Substitutions in a nanobody designed against the copper chaperone PCu(A)C

Target, PCu(A)C from an unclassified Leucobacter (possibly one domain of the protein): MLHLEHGWVRAGRDDVTGFFGTLHNSSGLEITVRGGRSPAANAVELHDIIQQHDGRKQMTQLANGITIPAQGSITLAPGGLHGMLIGLDHRLNDGERVQIALETNTAHVELTLTARRRPPTTSL

Starting nanobody, numbered sequentially along the chain rather than by an antibody scheme: QVQLVESGGGSVQPGESLRLSCQASGRLSDFQIMAWYRQAPGKQRELVARILRSGRTRYGDSAWGRFTISRDNTRNTVYLQMTSLNVEDTAVYYCNGLKIEYEDDLEIYYYWGRGTQVTVSS

Predicted starting complex, target first:
């Protein structure tokens, strides 16, 4: 079973935005998430931020998805590995709930995220 | 500097077809979204069609079943094939491209063409 803890979508953007949180795989098998679907957007994609050898940062789509080990987790965060909603139907308002279905190698996982203008504070 | 240049506009009669082209001066694959918008006099600009870098498309209500957006990365060109045109399709059609970059945060950059006029009159 795969679930998203502390999930949120960045509000206040047109056309594209990011979504974040920690995906927990509580099953005994590894799960690969290749993307998803949302009624709020044309596409749901997984992206990462790759630092180049010259110090520049480049956002890159992970076409093969991400793999979460059995009993493991992976964090989607601004500035790193994250989800993307590409081709939004409308600008998301603060507090608006957004449906995202993740497509995995086992089953589709339905998520409901809240749009927020600012990222939550993260403890290191 | 990336530029988007539309062509293919003109005057046609109702029921006729027209194909618009949008030539990008840089790599078309650098845009996450390419789109056609239109604006008739006195109306708000509206989405006609968009195509993602993946090839996935979406159409505005005005384009339903009549228009097709496509892209050719080797020619750096996006097309809008319009069929079954009617008077309500009279507008200036604009090519639009969206790039996403990351600096301190996610930055979104929009690029617009100058527009091409489509006139449908009987």
């Amino acid at each position: 079973m795969l679930h998203l803890e502390h999930g949120w979508v960045r509000a206040g953007r047109d056309d594209v935005t990011g979504f974040f949180g920690t995906l927990h795989n509580s099953s005994g098998l590894e799960i690969t998430v290749r993307g998803g679907r949302s009624p709020a957007a044309n596409a749901v994609e997984l992206h990462d931020i790759i630092q180049q050898h010259d110090g520049r940062k480049q956002m890159t789509q992970l076409a093969n998805g991400i793999t979460i080990p059995a009993q493991g987790s992976i964090t989607l965060a601004p500035g790193g590995l994250h989800g993307m909603l590409i081709g939004l139907d409308h600008r998301l308002n603060d507090g608006e709930r957004v449906q995202i279905a993740l497509e995995t190698n086992t089953a589709h996982v339905e998520l409901t995220l809240t749009a927020r203008r600012r990222p939550p504070t993260t403890s290191l | 500097q990336v530029q988007l240049v539309e062509s293919g506009g003109g005057s046609v009669q109702p029921g006729e077809s027209l194909r618009l082209s949008c030539q990008a001066s840089g790599r078309l694959s650098d845009f996450q979204i390419m789109a056609w918008y239109r604006q008739a006099p006195g109306k708000q600009r509206e989405l006609v069609a968009r195509i993602l870098r993946s090839g996935r498309t979406r159409y505005g209500d005005s384009a339903w079943g009549r228009f097709t957006i496509s892209r050719d990365n080797t020619r750096n060109t996006v097309y809008l094939q319009m069929t079954s045109l009617n008077v309500e399709d009279t507008a200036v059609y604009y090519c639009n491209g969206l790039k996403i970059e990351y600096e301190d945060d996610l930055e979104i950059y929009y690029y617009w063409g100058r527009g091409t006029q489509v006139t449908v009159s009987s």

All structures and binding outcomes described here are computed predictions, not measurements.

Trial 1. I33R + L106N underperforms the starting nanobody in silico by a wide margin. In the starting design, I33 of CDR1 rests against target I86, while L106 of CDR3 lies against target R13 and M59 and hydrogen-bonds to R13 through its backbone. The variant yields no reliable bound structure, so its contacts cannot be read. Both substitutions put a polar group where a hydrophobic side chain met the target, a plausible cost, though their effects cannot be separated. The starting sequence remains the working design.

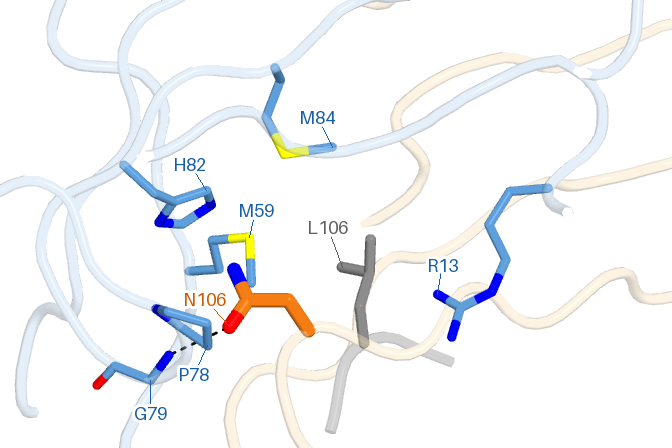
L106N near target R13, M59, H82 and M84, with the old side chain in gray, the new one in orange and target residues in blue. Only one of the repeated predictions is pictured each time, with dashes for its possible hydrogen bonds; only those that persist from model to model count as bonds in the text.

Trial 2. I33N + Y102F is predicted to destabilize the complex severely, and again the model cannot place the nanobody with confidence. I33N offers an amide to the hydrophobic target I86. Y102F keeps the CDR3 ring that lay against target I49, K57 and G79 but removes its hydroxyl. Position 33 has now turned polar in both variants, which casts suspicion on it without clearing Y102F. Neither substitution is kept.

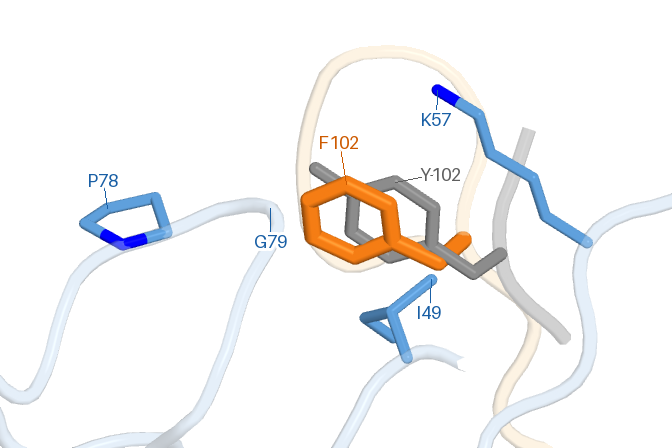
Y102F beside target I49, K57, P78 and G79.

Trial 3. L106I performs about as well as the working design in silico. The isoleucine keeps the backbone hydrogen bond to target R13 and the contact with M59, and trades side-chain packing against R13 for packing against target H82. The site appears to accept either aliphatic isomer, as expected when one part of its interaction comes from the main chain and the rest from general hydrophobic contact. L106 stays.

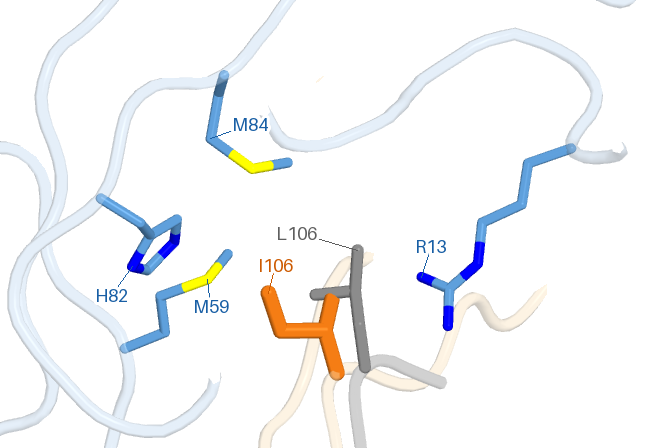
L106I among target R13, M59, H82 and M84.

Trial 4. Q32W is predicted to stabilize the complex. The CDR1 glutamine made no persistent contact with the target, whereas the tryptophan lies across target H47, M59, M84 and I86. These strand residues form a largely hydrophobic patch, and methionine and histidine are both good partners for an aromatic ring. The gain belongs to this single substitution and probably comes from covering surface that glutamine left unused. W32 enters the working design.

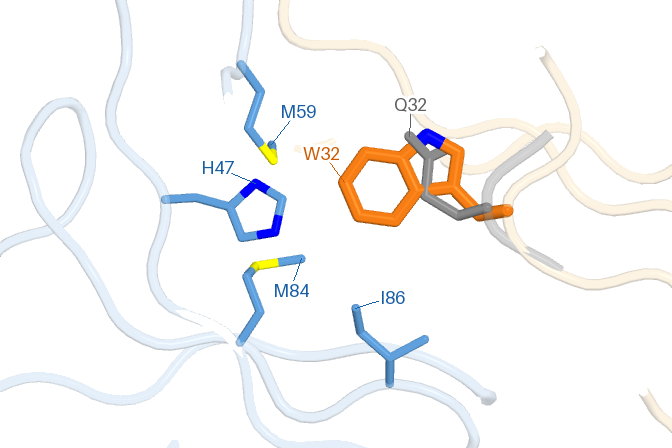
Q32W with target H47, M59, M84 and I86.

Trial 5. T57H + R58K, at neighboring CDR2 positions, outperforms the working design in silico. The contacts do not explain why: histidine only grazes target N42, as threonine did, and lysine forms the same salt bridge to target D89 as arginine. The pair preserves a positive charge opposite that acidic loop residue, but neither substitution can be credited alone. Both are carried forward.

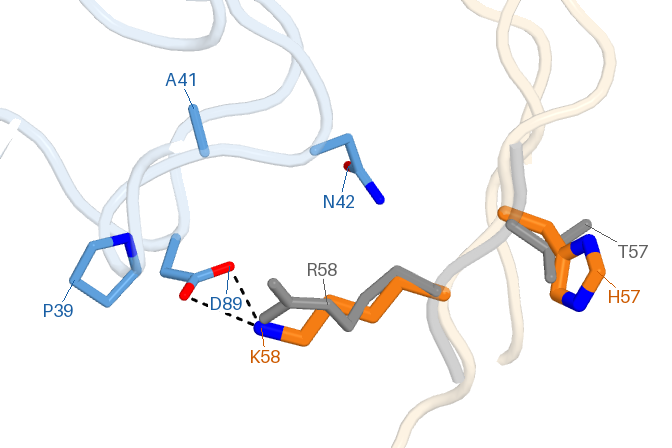
T57H + R58K near target P39, A41, N42 and D89.

Trial 6. With I33V + K58R, the complex is predicted to be much less stable. Valine, one carbon shorter than isoleucine, scarcely reaches target I86. The restored arginine keeps the salt bridge to target D89, lies against N42 and hydrogen-bonds to the backbone of A41, but nanobody R50 loses the salt bridge it makes to D89 in the working design. Thinner packing at position 33 and disturbed charge pairing in CDR2 could each contribute, and the extra arginine contacts do not rescue the variant. The working design is unchanged.

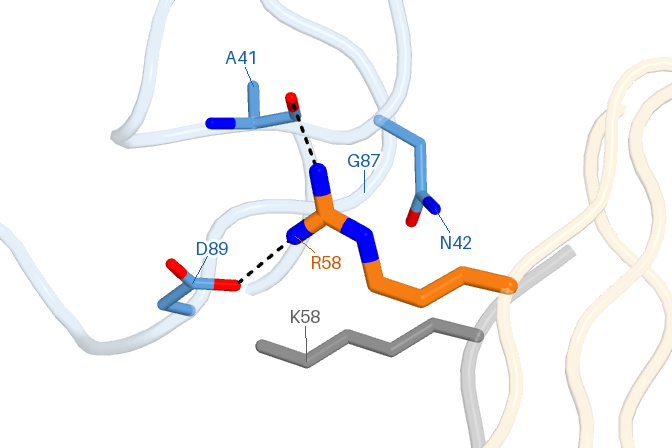
K58R beside target A41, N42, G87 and D89.

Trial 7. R50K + Y102T underperforms heavily in silico. R50 in CDR2 hydrogen-bonds to target N42 and the backbone of G87 and L88, rests against G87 and pairs with D89. Lysine holds none of these contacts, which suggests that the site needs the broad hydrogen-bonding reach of a guanidinium group as well as its charge. In CDR3, threonine gives up the tyrosine's packing against target I49, K57 and G79 and its hydrogen bond to the G79 backbone, instead touching M59 and bonding to the K57 backbone. Nearby, nanobody L106 loses its packing against target R13, while nanobody D105 gains a backbone hydrogen bond to it. Either substitution could account for the drop, and both are discarded.

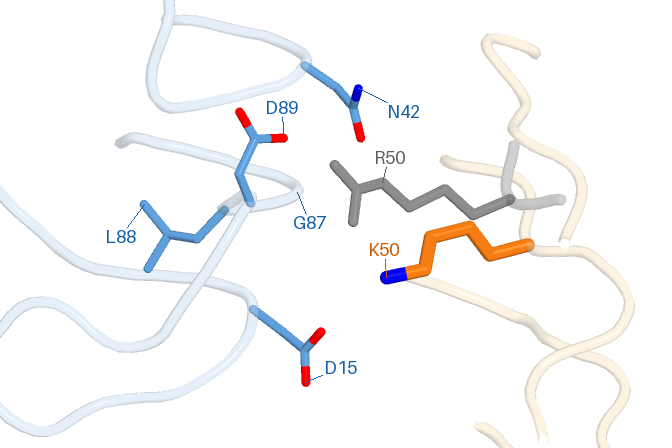
R50K with target D15, N42, G87, L88 and D89.

Trial 8. I33L + K58R is predicted to destabilize the complex. Leucine matches isoleucine in size but branches differently, and it leaves target I86 for a glancing contact with G87. R58 again pairs with target D89 and lies against N42. Together with trial 6, this suggests that shape matters at position 33 as well as hydrophobicity, although both trials also carry K58R. I33 and K58 are retained.

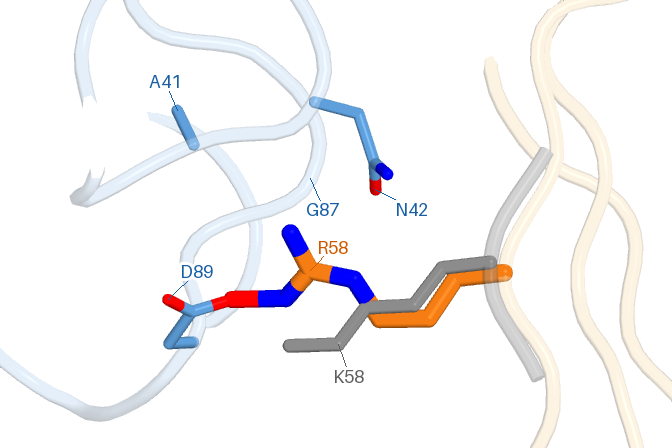
K58R near target A41, N42, G87 and D89.

Trial 9. K58Y + Y110T falls far short in silico, underperforming the working design. Y58 lies against target N42 and hydrogen-bonds to its backbone, but cannot form a salt bridge with D89. In CDR3, the short T110 loses both the hydrogen bond and the packing that tyrosine made with target D15. The changes spread: nanobody R50 switches from target D89 to D15, and nanobody L52 in CDR2 comes away from target N42 and I86. Losing every salt bridge to D89 along with this packing is a likely source of the penalty. Neither substitution is adopted.

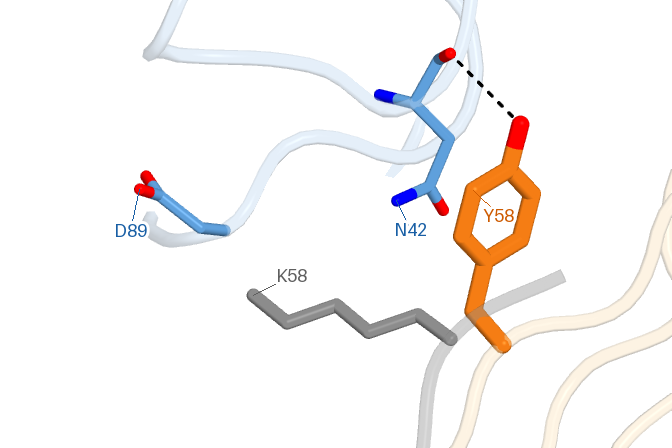
K58Y beside target N42 and D89.

Trial 10. L98I + I108N, both in CDR3, is predicted to make the complex more stable. I98 sits against target D15 much as leucine did. Position 108 changes more, giving up hydrophobic contact with target V16 for hydrogen bonds to R13 and the backbone of D14. A neutral amide, able to donate and accept hydrogen bonds, plausibly suits this loop of mixed charge. Elsewhere, nanobody R56 gains contact with target A43 and nanobody D105 loses its salt bridge to target R13. The contacts point toward N108, but the pair is not separated, and both join the working design.

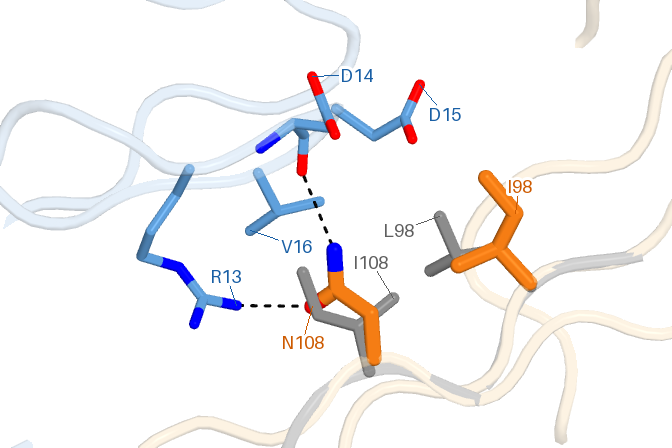
L98I + I108N with target R13, D14, D15 and V16.

Trial 11. R56S + Y102W underperforms markedly in silico. R56 in CDR2 lies against target A43 but also sits close to the like-charged R37, and serine removes the possible repulsion and the contact together. W102 reaches the same target residues as tyrosine: I49, K57 and G79. However, nanobody L106 and N108 lose their side-chain contacts with target R13, while nanobody I33 gains one with target D15. The larger ring may shift CDR3, though the loss of R56 could also matter. The variant is set aside.

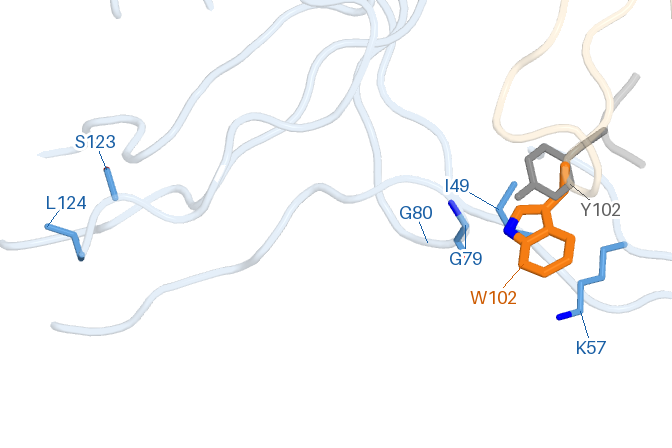
Y102W near target I49, K57, G79 and G80.

Trial 12. H57T + Y102W is predicted to destabilize the complex strongly. The restored threonine brushes target N42 just as histidine does. Tryptophan keeps target I49 but moves from K57 and G79 to M59, H82 and M84, and nanobody L106 loses its own contact with M84. Nanobody N108 loses its hydrogen bond to target R13, nanobody I33 picks up target D15 and V16, and nanobody R56 exchanges target A43 for the N42 backbone. This pattern suggests that the indole intrudes on surface already in use, although the reversion at position 57 may share the cost. H57 and Y102 stay.

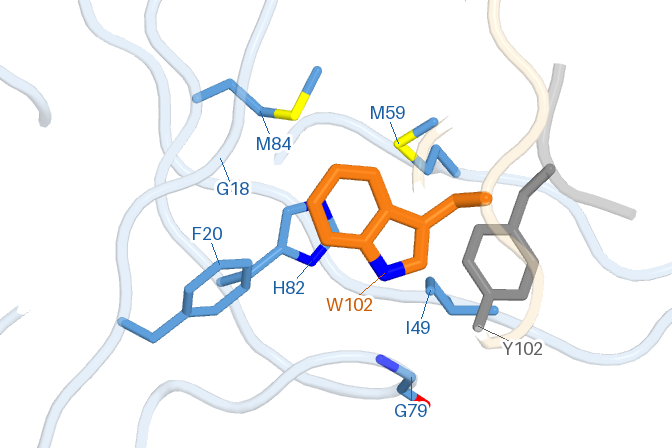
Y102W among target F20, I49, M59, G79, H82 and M84.

Trial 13. For Y102W + L106I, the result in silico is a large underperformance. I106 reproduces the leucine's contacts with target R13, M59 and M84, and W102 adds target M59 and P78 to those of tyrosine. The only contact lost is between nanobody R56 and target A43, so the contacts give little account of so large a drop. Because L106I was neutral in trial 3, albeit in an earlier background, the tryptophan is the likelier cause. The working design stands.

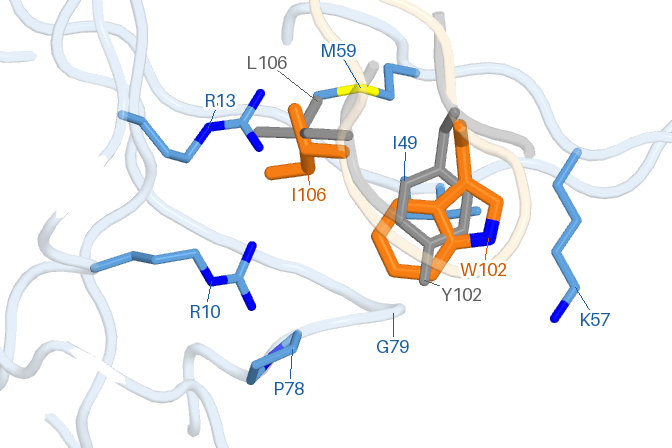
Y102W + L106I with target R13, I49, K57, M59, P78 and G79.

Trial 14. Y102W + E107T is predicted to destabilize the complex, though less than the preceding tryptophan pairs. Position 107 in CDR3 makes only marginal contact with target R13 as either glutamate or threonine. W102 covers target I49, K57, P78 and G79, and nanobody R56 again leaves target A43. The contacts do not reveal why the penalty is smaller here. Neither substitution is carried forward.

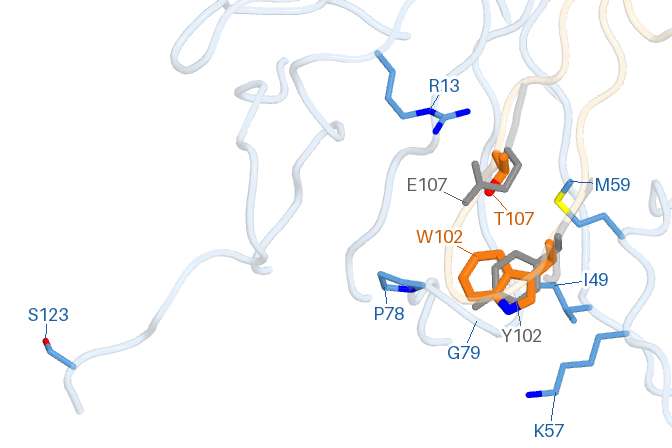
Y102W + E107T near target R13, I49, K57, P78 and G79.

Trial 15. R56Y + Y102W substantially underperforms the working design in silico. Y56 lies against target N42 in place of A43, and W102 keeps target I49 and K57 while exchanging G79 for M59. Nanobody L106 loses packing against target R13 and M84, nanobody R50 moves from target D89 to D15, and nanobody I33 gains target D15 and V16. W102 has now fared worse with every partner and in several poses, which suggests that tyrosine fits this site better. It also leaves open whether removing the charge near target R37 would help on its own. R56 and Y102 remain.

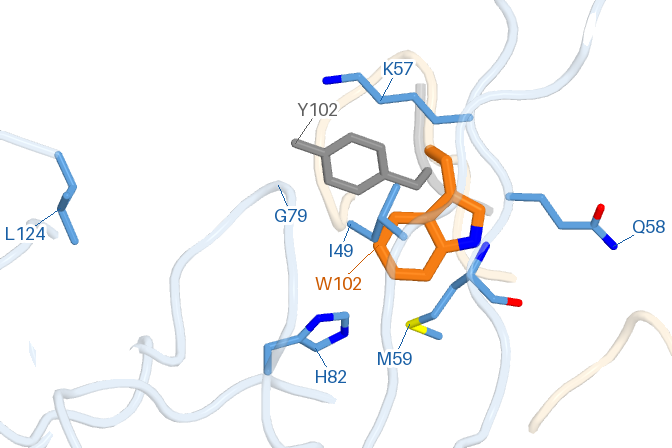
Y102W beside target I49, K57, M59, G79 and H82.

Trial 16. K58R + N108D is predicted to leave the complex far less stable. Aspartate forms a salt bridge with target R13 but loses the hydrogen bond to the D14 backbone. It lacks asparagine's donor group and brings a negative charge close to target D14 and D15, which may outweigh the new ion pair. R58 keeps target D89 and adds N42, while nanobody R50 loses D89 and nanobody R56 loses target A43. The penalty cannot be assigned to one site, and both substitutions are dropped.

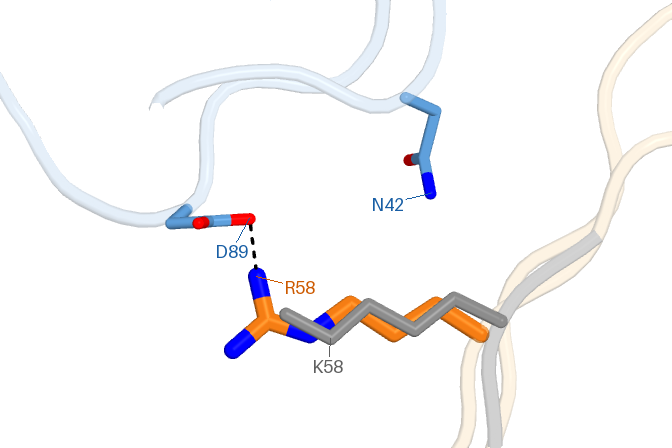
K58R with target N42 and D89.

Trial 17. W32L + I100F underperforms sharply in silico. L32 keeps target M59 and reaches V16, but abandons H47, M84 and I86. In CDR3, F100 retains the isoleucine's contacts with target V16 and M59 and extends to M84, while nanobody L106 shifts from target R13 and M59 toward F20. Nanobody I33 gains target D15, and nanobody R56 moves from target A43 to the N42 backbone. Consistent with trial 4, a ring at position 100 appears not to replace the coverage given by W32, and it may also crowd L106. The working design keeps W32 and I100.

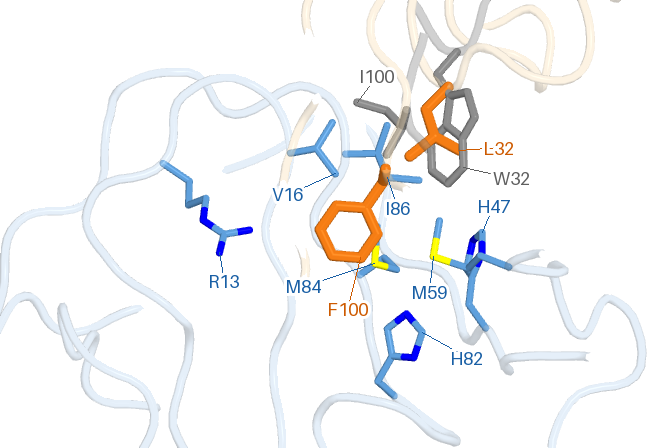
W32L + I100F among target V16, H47, M59, M84 and I86.

Trial 18. K58R + L106W is predicted to destabilize the complex. W106 keeps the backbone hydrogen bond to target R13 and the contacts with M59 and M84, and spreads onto T17, G18 and F20, but no longer lies against R13. Nanobody N108 loses its hydrogen bond to that arginine, while nanobody D105 regains its salt bridge to it. R58 contacts target A41, N42 and D89, nanobody R56 leaves target A43, and nanobody I33 gains target D15. The wider coverage brings no net benefit, whether because the indole disturbs the contacts around R13 or because K58R is itself unfavorable. Neither is kept.

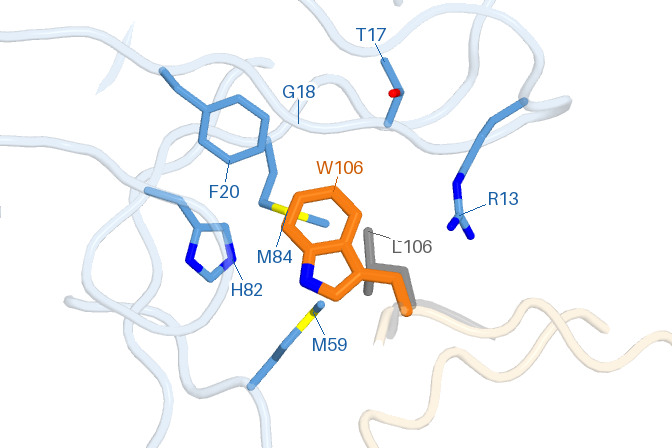
L106W near target R13, T17, G18, F20, M59 and M84.

The best design overall is the one from trial 10, carrying Q32W + T57H + R58K + L98I + I108N. It outperforms the starting nanobody in silico by a wide margin, and its interface is modelled with confidence.

Final nanobody: QVQLVESGGGSVQPGESLRLSCQASGRLSDFWIMAWYRQAPGKQRELVARILRSGRHKYGDSAWGRFTISRDNTRNTVYLQMTSLNVEDTAVYYCNGIKIEYEDDLENYYYWGRGTQVTVSS

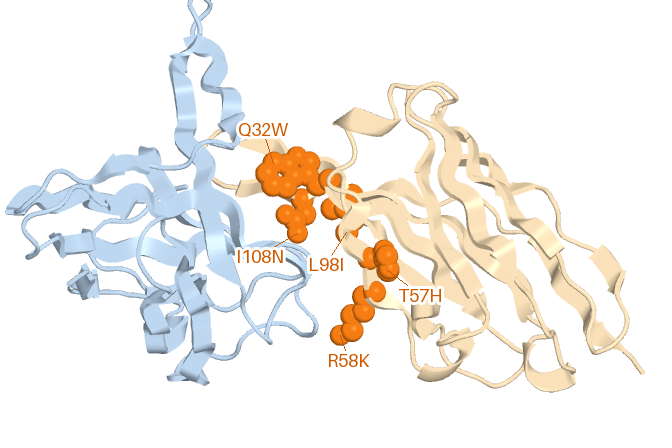
The final complex, with the target in pale blue, the nanobody in pale orange and side chains that differ from the start as orange spheres.

For this target, the predictions favor a hydrophobic center flanked by specific polar contacts. The clearest preference, and the only gain traced to one substitution, is tryptophan at nanobody position 32 over target H47, M59, M84 and I86. Around it, the favored design places I33 against target I86, L52 against target N42 and I86, and I100 against target V16 and M59. Leucine or isoleucine serves at position 106, and tyrosine at 102 covers target I49, K57 and G79.

On one flank, the predictions favor arginine at nanobody position 50 to engage target N42 and the G87–D89 loop, with lysine at 58, alongside H57, also pairing with D89. On the other, they favor a neutral amide at 108 for target R13 and D14, with nanobody I98 and Y110 against target D15.

The predictions argue against polar, smaller or differently branched residues at position 33, lysine at 50, tryptophan at 102, aspartate at 108 and a return to arginine at 58, although each was tested only in a pair. Extra bulk looks useful where it reaches uncovered hydrophobic surface, and brings no predicted benefit at the already engaged CDR3 positions where it was tried.